Our target is a YwqK family antitoxin, part of a toxin-antitoxin system from an unclassified member of the Bacteroidota. The site lies mainly across a series of beta strands and their loops, where aromatic side chains mingle with charged ones. The binder was a nanobody, and residues are numbered sequentially along each chain.

The target sequence: MKTISQLFPVALMTLFFIGCGPELKKNYWENGNTRSILEYKGEMLNGTATWYFENGNKEQEVTYLNNELNGPMIRWYSNGMVETTTIYVLGNLEGKALTYNEKGRLISEENYLRDTLNGSFAIWYDDGTYKIKGQYDMGLFNGQWTYYDVLGSIIGVGNYVKGTGMQKAWWPNGKLKREIPYVNNLKEGVERWFDENGDLENTVYYRDGTRIENPE

The starting nanobody: EVQLVESGGGVVQPGGSLRLSCAASGFTVGFYIMHWVRQAPGKGPEWVSSINQDDGTTLYADSVKGRFTISRDNSKNTLYLQMNSLRPEDTALYYCARTNHPIVIGIDYALLIEYSSQGTLVTVSS

The two are predicted to dock like this:
């Protein structure tokens, strides 16, 4: 950077070149610690952009190519452990998006193709057992979805072909607790709830994901 | 430490307005998908509105479209819900929440919340 005054807006004064490196714009917390460092090529974000917690640890780091997200994105907890990793290709989410708890254990996995959920999907409890396991076909629920309680028991299952199917849930005694029909990822038709004795307790009607009155 | 602290609830007549606020600390609101969720007495949680990370694209439940507006102020690290034309069925405990996941239809929304506030009661009655 040839002169310091040129990084401020105006608000920013005109950015001046810096010799062999990228042009950097910095911001600070009130305590003087760095809040962010953004790499520019001319007037465009290009390279890394990093944000920090007040304690100096990284909070988020992304990669830009000419103002578009392109490359890895990482978020951290304030204790320095990685929270989330994702990948962008020219502004679109691509591939695995992973989230970890504060102890470094994987707690979710999402898979993307051109900003759209596609492929496996999983959420785990903090002890590493499944909470939800399923998959998407270009944004639509697909195949078997399984829901687990904290003890690892299956408490619900959805079966879908491209967003159309049925989700069921059970009481611990094995009796049906609820059943919910879906079309195109949206609740559609009659959702039924049953008590622990197997008796119908409540009925809810849906059209295009919206609760409606009994259509008679 | 991640914290969400809401305010702005109260009692209002039908047709009235309220503005809820949710102050965040320990993270930057613009980096996450932020939500308003409500829970009426004796009912399960109901998603109300979301604002997407970065670009700020907003989504609303059909029951509140045209009446409620979600917004954020990144300089104050605060999320807002402007509620207009309030109805008795809007009576609920309202809380804000943070997720890294898109809203996934067919999954209990509460299963995806990473952090939430304690909630502020909104009562709509004459």
């Amino acid at each position: 950077m040839k002169t310091i005054s040129q990084l401020f807006p105006v608000a920013l004064m005109t950015l001046f070149f810096i010799g062999c490196g990228p042009e950097l714009k910095k911001n600070y917390w009130e305590n003087g610690n760095t809040r962010s460092i953004l790499e520019y090529k001319g007037e465009m974000l290009n390279g890394t952009a990093t944000w920090y917690f007040e304690n100096g640890n990284k909070e988020q780091e992304v990669t830009y190519l000419n103002n578009e997200l392109n490359g890895p994105m990482i978020r951290w907890y304030s204790n320095g452990m990685v929270e989330t990793t994702t990948i962008y290709v020219l502004g679109n989410l691509e591939g695995k998006a992973l989230t970890y708890n504060e102890k470094g254990r994987l707690i979710s996995e999402e898979n993307y193709l051109r900003d759209t959920l596609n492929g496996s999907f999983a959420i785990w409890y903090d002890d590493g057992t499944y909470k939800i396991k399923g998959q998407y076909d270009m944004g639509l629920f697909n195949g078997q979805w399984t829901y687990y309680d904290v003890l690892g028991s299956i408490i619900g299952v959805g079966n879908y072909v491209k967003g159309t199917g049925m989700q069921k849930a059970w009481w611990p005694n094995g009796k049906l607790k609820r059943e919910i029909p879906y079309v195109n990822n949206l609740k559609e038709g009659v959702e039924r709830w049953f008590d622990e004795n197997g008796d119908l307790e409540n009925t809810v009607y849906y059209r295009d994901g919206t609760r409606i009155e009994n259509p008679e | 430490e991640v914290q969400l602290v809401e305010s702005g609830g109260g009692v209002v007549q039908p047709g009235g307005s309220l503005r809820l606020s949710c102050a965040a600390s320990g993270f930057t609101v613009g980096f996450y998908i932020m939500h308003w969720v409500r829970q009426a007495p004796g009912k399960g949680p109901e998603w109300v509105s979301s604002i997407n990370q970065d670009d700020g694209t907003t989504l609303y439940a059909d029951s509140v479209k045209g009446r409620f507006t979600i917004s954020r102020d990144n300089s104050k690290n605060t999320l807002y819900l402007q509620m207009n034309s309030l109805r008795p069925e809007d009576t609920a405990l309202y809380y804000c929440a943070r997720t890294n996941h898109p809203i996934v239809i067919g999954i209990d929304y509460a299963l995806l919340i990473e952090y939430s506030s304690q909630g502020t009661l909104v009562t709509v009655s004459s």

Every structure and binding effect here was computed, and none was measured. Each mutant was built on the best design so far, the working design, and compared with it.

## Mutant 1: position 98

We begin with R to P at position 98, which reduced predicted binding. The arginine, at the base of the nanobody's third binding loop, CDR3, had formed a salt bridge with target E83. Proline made no lasting contact, and the binder moved, losing packing against target K131, W145 and L186. The missing charge probably mattered, though proline's backbone constraint may have too.

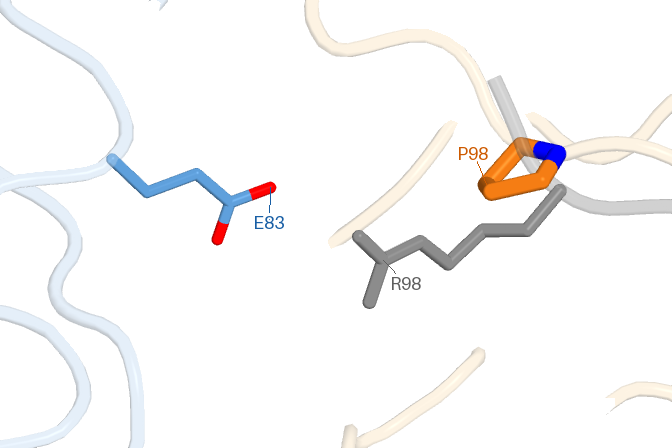
R to P at position 98 beside target E83, with the old side chain in gray, the new in orange and the target in blue. Only one of the repeated predictions is pictured each time, with dashes for its possible hydrogen bonds; the text goes by what most predictions agree on, which may be fewer bonds.

## Mutant 2: positions 32 and 100

Y to N at position 32, together with N to G at position 100, greatly reduced predicted binding. Binder Y32, in the first loop, CDR1, had rested against target R75 and E83 and hydrogen bonded to the latter, while binder N100 had bonded to both. The mutant could not be placed reliably on the target. That suggests this polar network mattered, without telling us which substitution cost more.

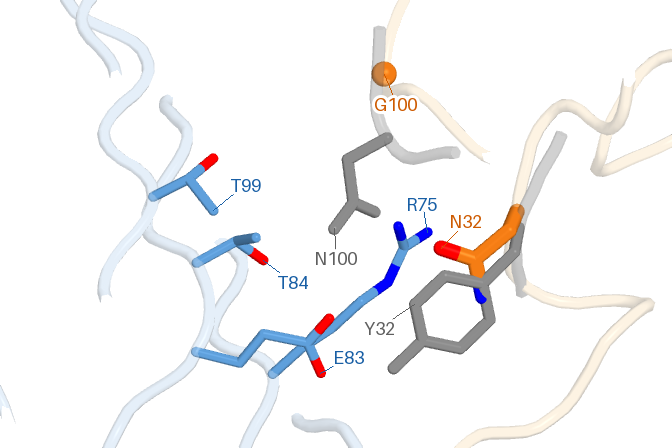
Y to N at position 32 and N to G at position 100, with target R75, E83, T84 and T99.

## Mutant 3: position 105

With I to H at position 105, predicted binding was essentially unchanged. This CDR3 isoleucine had leaned on target L186, and histidine kept that contact while also reaching target N185. The position seemed to tolerate a more polar side chain, but the starting nanobody remained the working design.

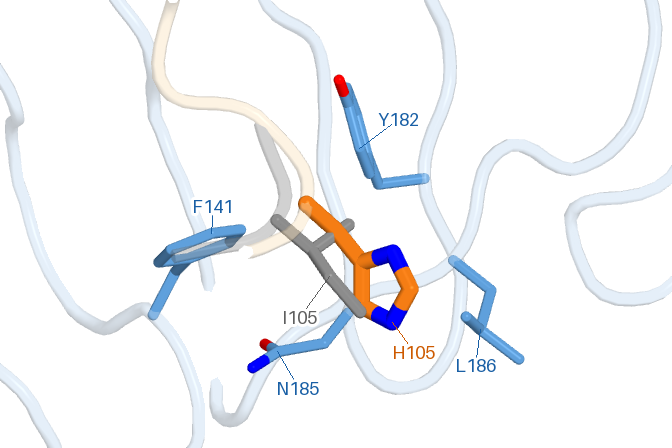
I to H at position 105, with target F141, Y182, N185 and L186.

## Mutant 4: position 103

I to R at position 103 improved predicted binding. Isoleucine had found no consistent partner, whereas arginine lay against target L93 and Y112 and formed a salt bridge with target D115. Arginine plausibly suited this patch because it offers a long hydrocarbon stem for packing and a positive tip for the carboxylate.

The binder also resettled, bringing its P102 against target L93 and Y112 while giving up some contacts, including the hydrogen bond from its N100 to target R75. This mutant became the working design.

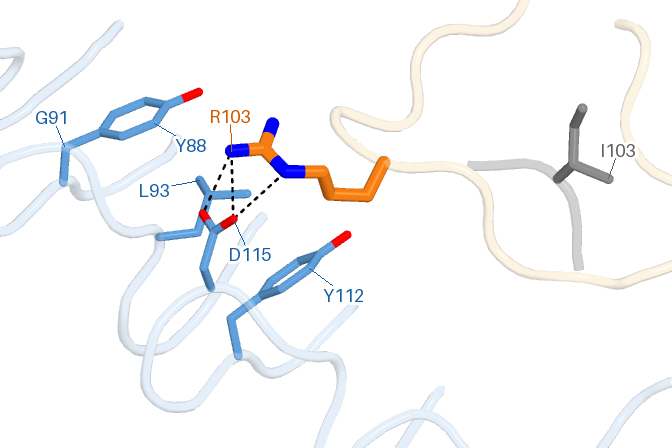
I to R at position 103 near target L93, Y112 and D115, with the old binder laid onto the new pose.

## Mutant 5: position 28

Predicted binding was sharply reduced by T to D at position 28. The CDR1 threonine had hydrogen bonded to target E59 through both backbone and side chain. Aspartate kept only the backbone bond and set a negative charge beside that glutamate, probably trading attraction for repulsion. The binder shifted, and its P102 came away from target L93 and Y112.

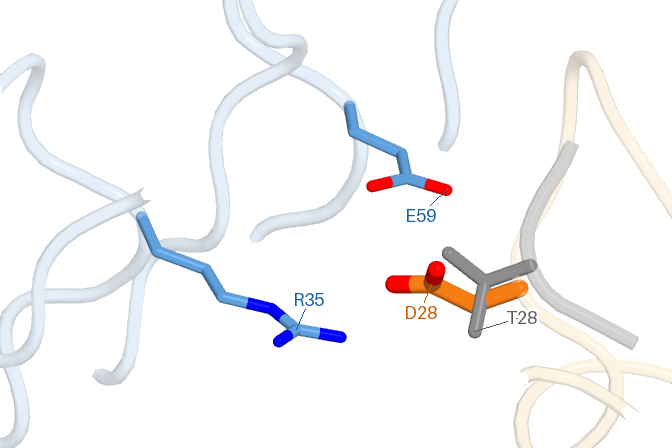
T to D at position 28, with target R35 and E59.

## Mutant 6: position 115

Y to M at position 115, at the end of CDR3, reduced predicted binding. Tyrosine had only grazed target Y77, and methionine held no contact. Elsewhere, binder N100 lost its packing with target T99, and binder I105 with target L117 and F121. Perhaps the ring had helped support the loop's shape.

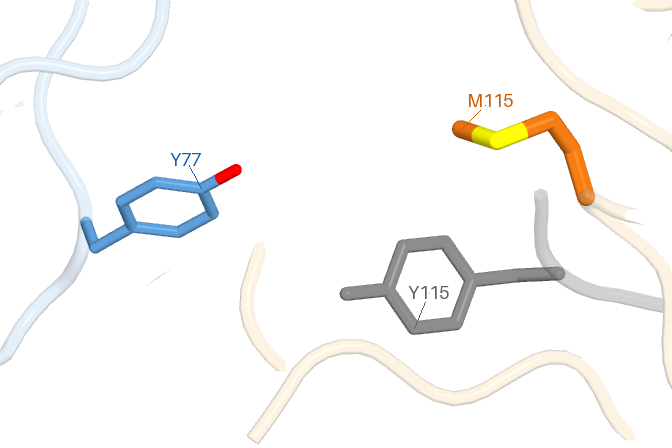
Y to M at position 115, with target Y77.

## Mutant 7: position 54

D to G at position 54, in CDR2, improved predicted binding. Neither residue engaged the target consistently, but the binder adjusted its position and its L112 gained packing with target I123. Glycine's flexibility or the removal of a charge may have helped, though the contacts gave no direct explanation. The substitution joined R103 in the working design.

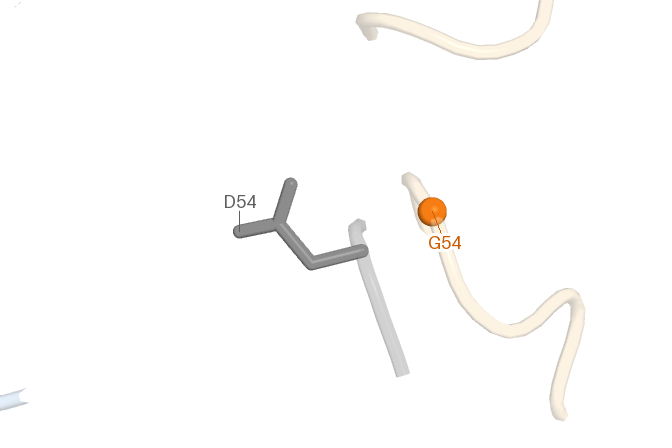
D to G at position 54, with no target residue near enough to be drawn.

## Mutant 8: positions 28 and 31

Pairing T to Y at position 28 with F to L at position 31 reduced predicted binding substantially. Threonine's side chain had hydrogen bonded to target R35 and E59. Tyrosine instead lay against that arginine and kept only the backbone bond to the glutamate. Leucine retained phenylalanine's partners, target W51, E59, Q60 and R75, but nearby binder Y32 left target E83 for E59. Lost hydrogen bonds or a poorer fit without the phenyl ring could each have contributed.

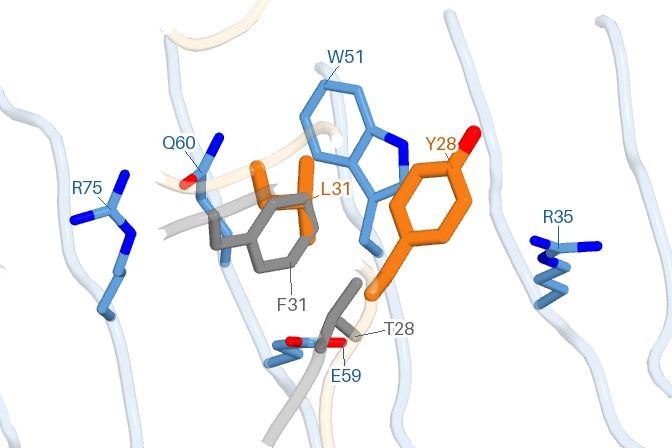
T to Y at position 28 and F to L at position 31, with target R35, W51, E59, Q60 and R75.

## Mutant 9: position 53

After Q to E at position 53, predicted binding was reduced. The CDR2 glutamine had brushed target R75, so you might have expected glutamate to form a salt bridge. It made no persistent contact at all. An opposite charge nearby was evidently not enough, and so faint a lost contact left the result largely unexplained.

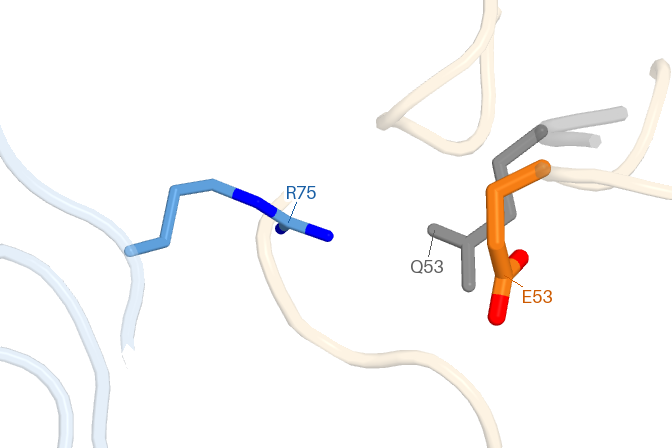
Q to E at position 53, with target R75.

## Mutant 10: positions 55 and 111

D to G at position 55 and L to E at position 111 together reduced predicted binding severely. Binder D55 had no regular partner, but binder L111 had nestled against target K131, I132 and Y147, with a backbone hydrogen bond to the lysine. The mutant's placement was too uncertain to read contacts from. Putting a carboxylate into that largely hydrophobic patch was the likelier cause, although neither substitution was tested alone.

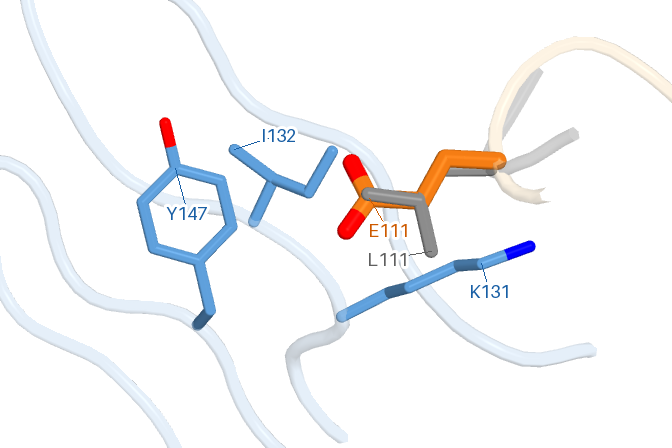
L to E at position 111 near target K131, I132 and Y147, with the mutant laid onto the earlier design's pose.

## Mutant 11: positions 105 and 106

I to W at position 105, combined with G to M at position 106, reduced predicted binding. Isoleucine had skimmed target Y136, F141 and N185, and glycine had skimmed F141. Neither larger residue held on to the target, and binder L111 lost its packing with target I132. The added bulk may have kept this stretch of loop from settling.

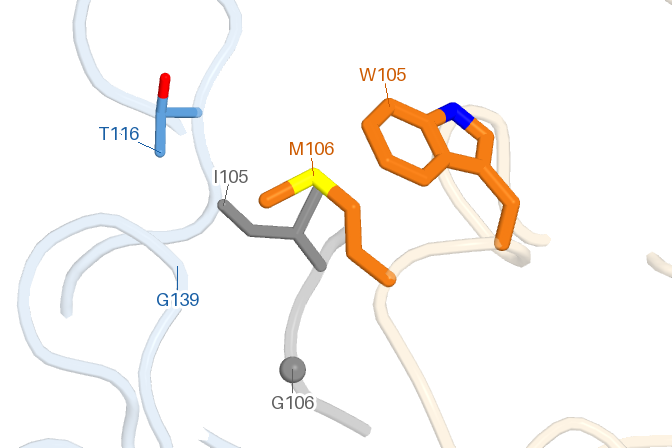
I to W at position 105 and G to M at position 106 near target T116 and G139, with the old binder laid onto the new pose.

## Mutant 12: position 31

A large reduction in predicted binding followed F to S at position 31. Phenylalanine had fitted against target W51, E59 and Q60 while its backbone hydrogen bonded to target R75. With serine, no dependable arrangement of the complex emerged. A small polar side chain presumably could not replace the ring's broad packing surface.

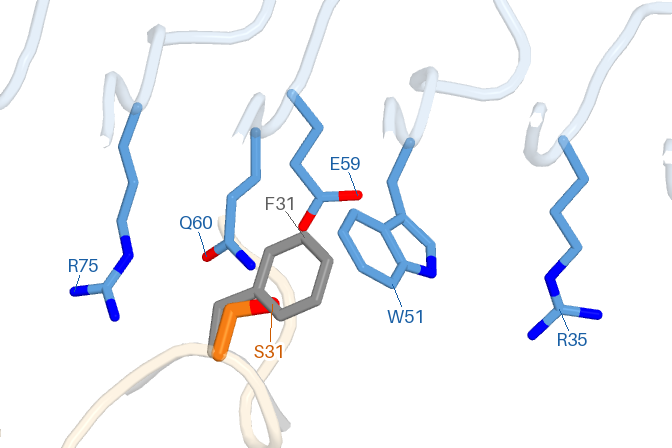
F to S at position 31, with target R35, W51, E59, Q60 and R75.

## Mutant 13: positions 28 and 105

T to D at position 28, now with I to L at position 105, greatly reduced predicted binding. Aspartate gained a salt bridge with target R35, but replaced threonine's side-chain bond to target E59 with a close pairing of negative charges. Leucine, like isoleucine, made only glancing contacts, and binder L111 lost its packing with target Y147. Given its effect alone in mutant 5, aspartate was the probable cause, despite the salt bridge.

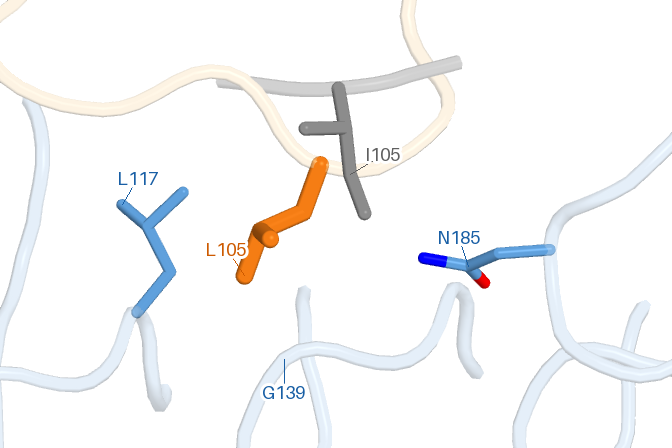
I to L at position 105, with target L117, G139 and N185.

## Mutant 14: positions 105 and 109

Predicted binding was improved by I to T at position 105 with Y to L at position 109. Threonine made the same light contacts as isoleucine, with target Y136, F141 and N185, and neither residue at binder position 109 had a stable partner. As the binder repositioned, its R103 gained packing with target L117 and its L112 left target I123. The benefit seemed indirect and could not be assigned to either substitution. Both entered the working design.

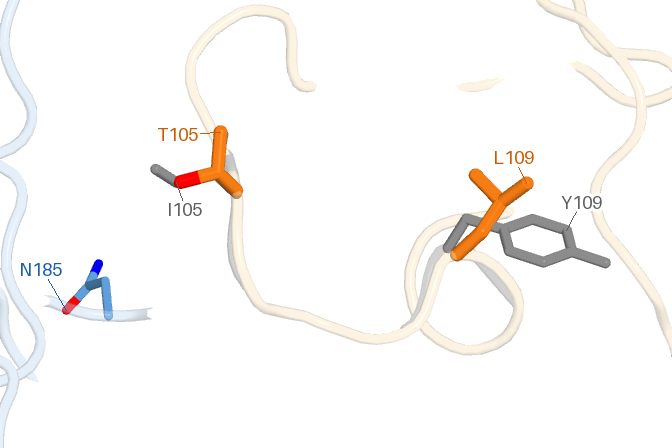
I to T at position 105 and Y to L at position 109, with target N185.

## Mutant 15: position 106

G to Y at position 106 reduced predicted binding. Glycine had sat lightly against target F141, Y182 and N185, while tyrosine found no lasting hold. The binder moved and made some new contacts, but its N100 lost hydrogen bonds to target R75 and T84, and its R103 left target L117. Along with mutant 11, this suggested that the loop benefited from glycine's small size or flexibility.

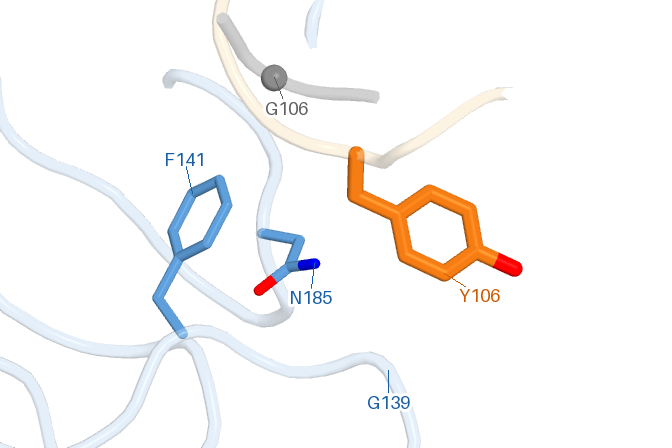
G to Y at position 106, with target G139, F141 and N185.

## Mutant 16: positions 100 and 101

With N to D at position 100 and H to V at position 101, predicted binding was strongly reduced. Asparagine had hydrogen bonded to target R75 and T84, which aspartate scarcely reached. Valine lay against target E110 and Y112 but could not reproduce histidine's hydrogen bond to the glutamate. The binder shifted, and its R103 and V104 lost packing too. The missing hydrogen bonds were a plausible cause, with each substitution's share unknown.

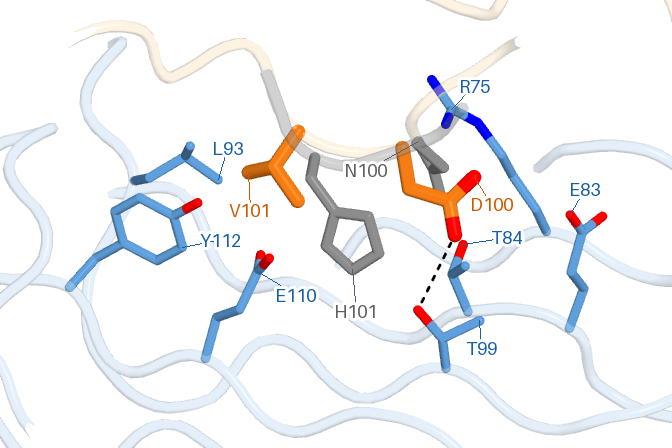
N to D at position 100 and H to V at position 101, with target residues including R75, E83, T84, E110 and Y112.

## Mutant 17: position 31

F to H at position 31 reduced predicted binding by a wide margin. Histidine kept the packing with target Q60 and the backbone bond to target R75, but lost target W51 and E59. Binder N100 also lost its bond to target T84. Aromatic character alone seemed insufficient when the ring was smaller and more polar.

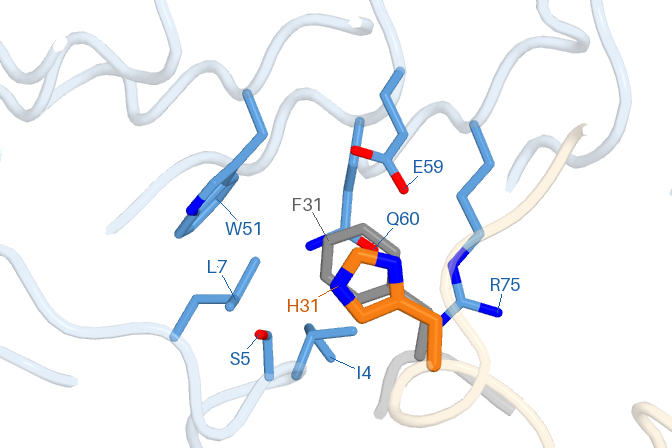
F to H at position 31, with target residues including W51, E59, Q60 and R75.

## The overall picture

The best design was mutant 14, with predicted binding greatly improved over the start. It carried D to G at position 54, I to R at position 103, I to T at position 105 and Y to L at position 109, and its interface was modelled with confidence.

Its sequence: EVQLVESGGGVVQPGGSLRLSCAASGFTVGFYIMHWVRQAPGKGPEWVSSINQGDGTTLYADSVKGRFTISRDNSKNTLYLQMNSLRPEDTALYYCARTNHPRVTGIDLALLIEYSSQGTLVTVSS

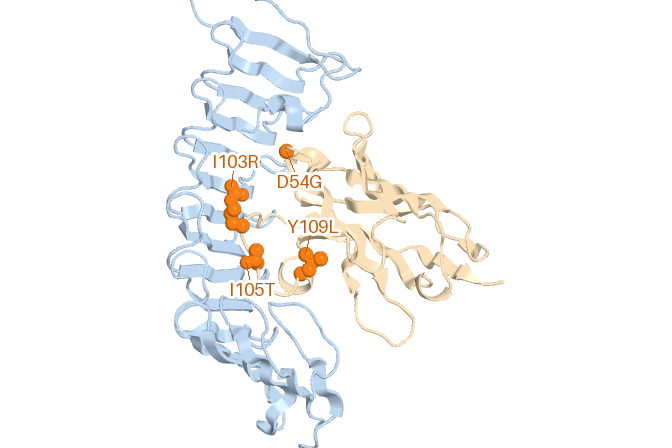
The whole final complex, with the target in pale blue, the binder in pale orange and side chains that differ from the start as orange spheres.

So what does this target want? In CDR1, the predictions favored threonine at position 28, a neutral hydrogen bond donor for target E59, and phenylalanine at 31, a large nonpolar ring against target W51 and Q60. Around target R75, E83, T84 and E110, they favored keeping the polar network of binder Y32, R98, N100 and H101, though only R98 was tested alone.

Further along CDR3, they favored arginine at 103 to reach target D115. Hydrophobic binder residues covered the adjoining surface, with L111 against target I132 and Y147, and V104 and I107, neither of them varied, around target F121. Away from the main contacts, they preferred binder Q53, G54, G106 and Y115, along with the pair T105 and L109.

The predictions argued against an acid beside target E59, a smaller or more polar residue at binder position 31, proline at 98, bulk at 106 and, less certainly, a negative charge at 111.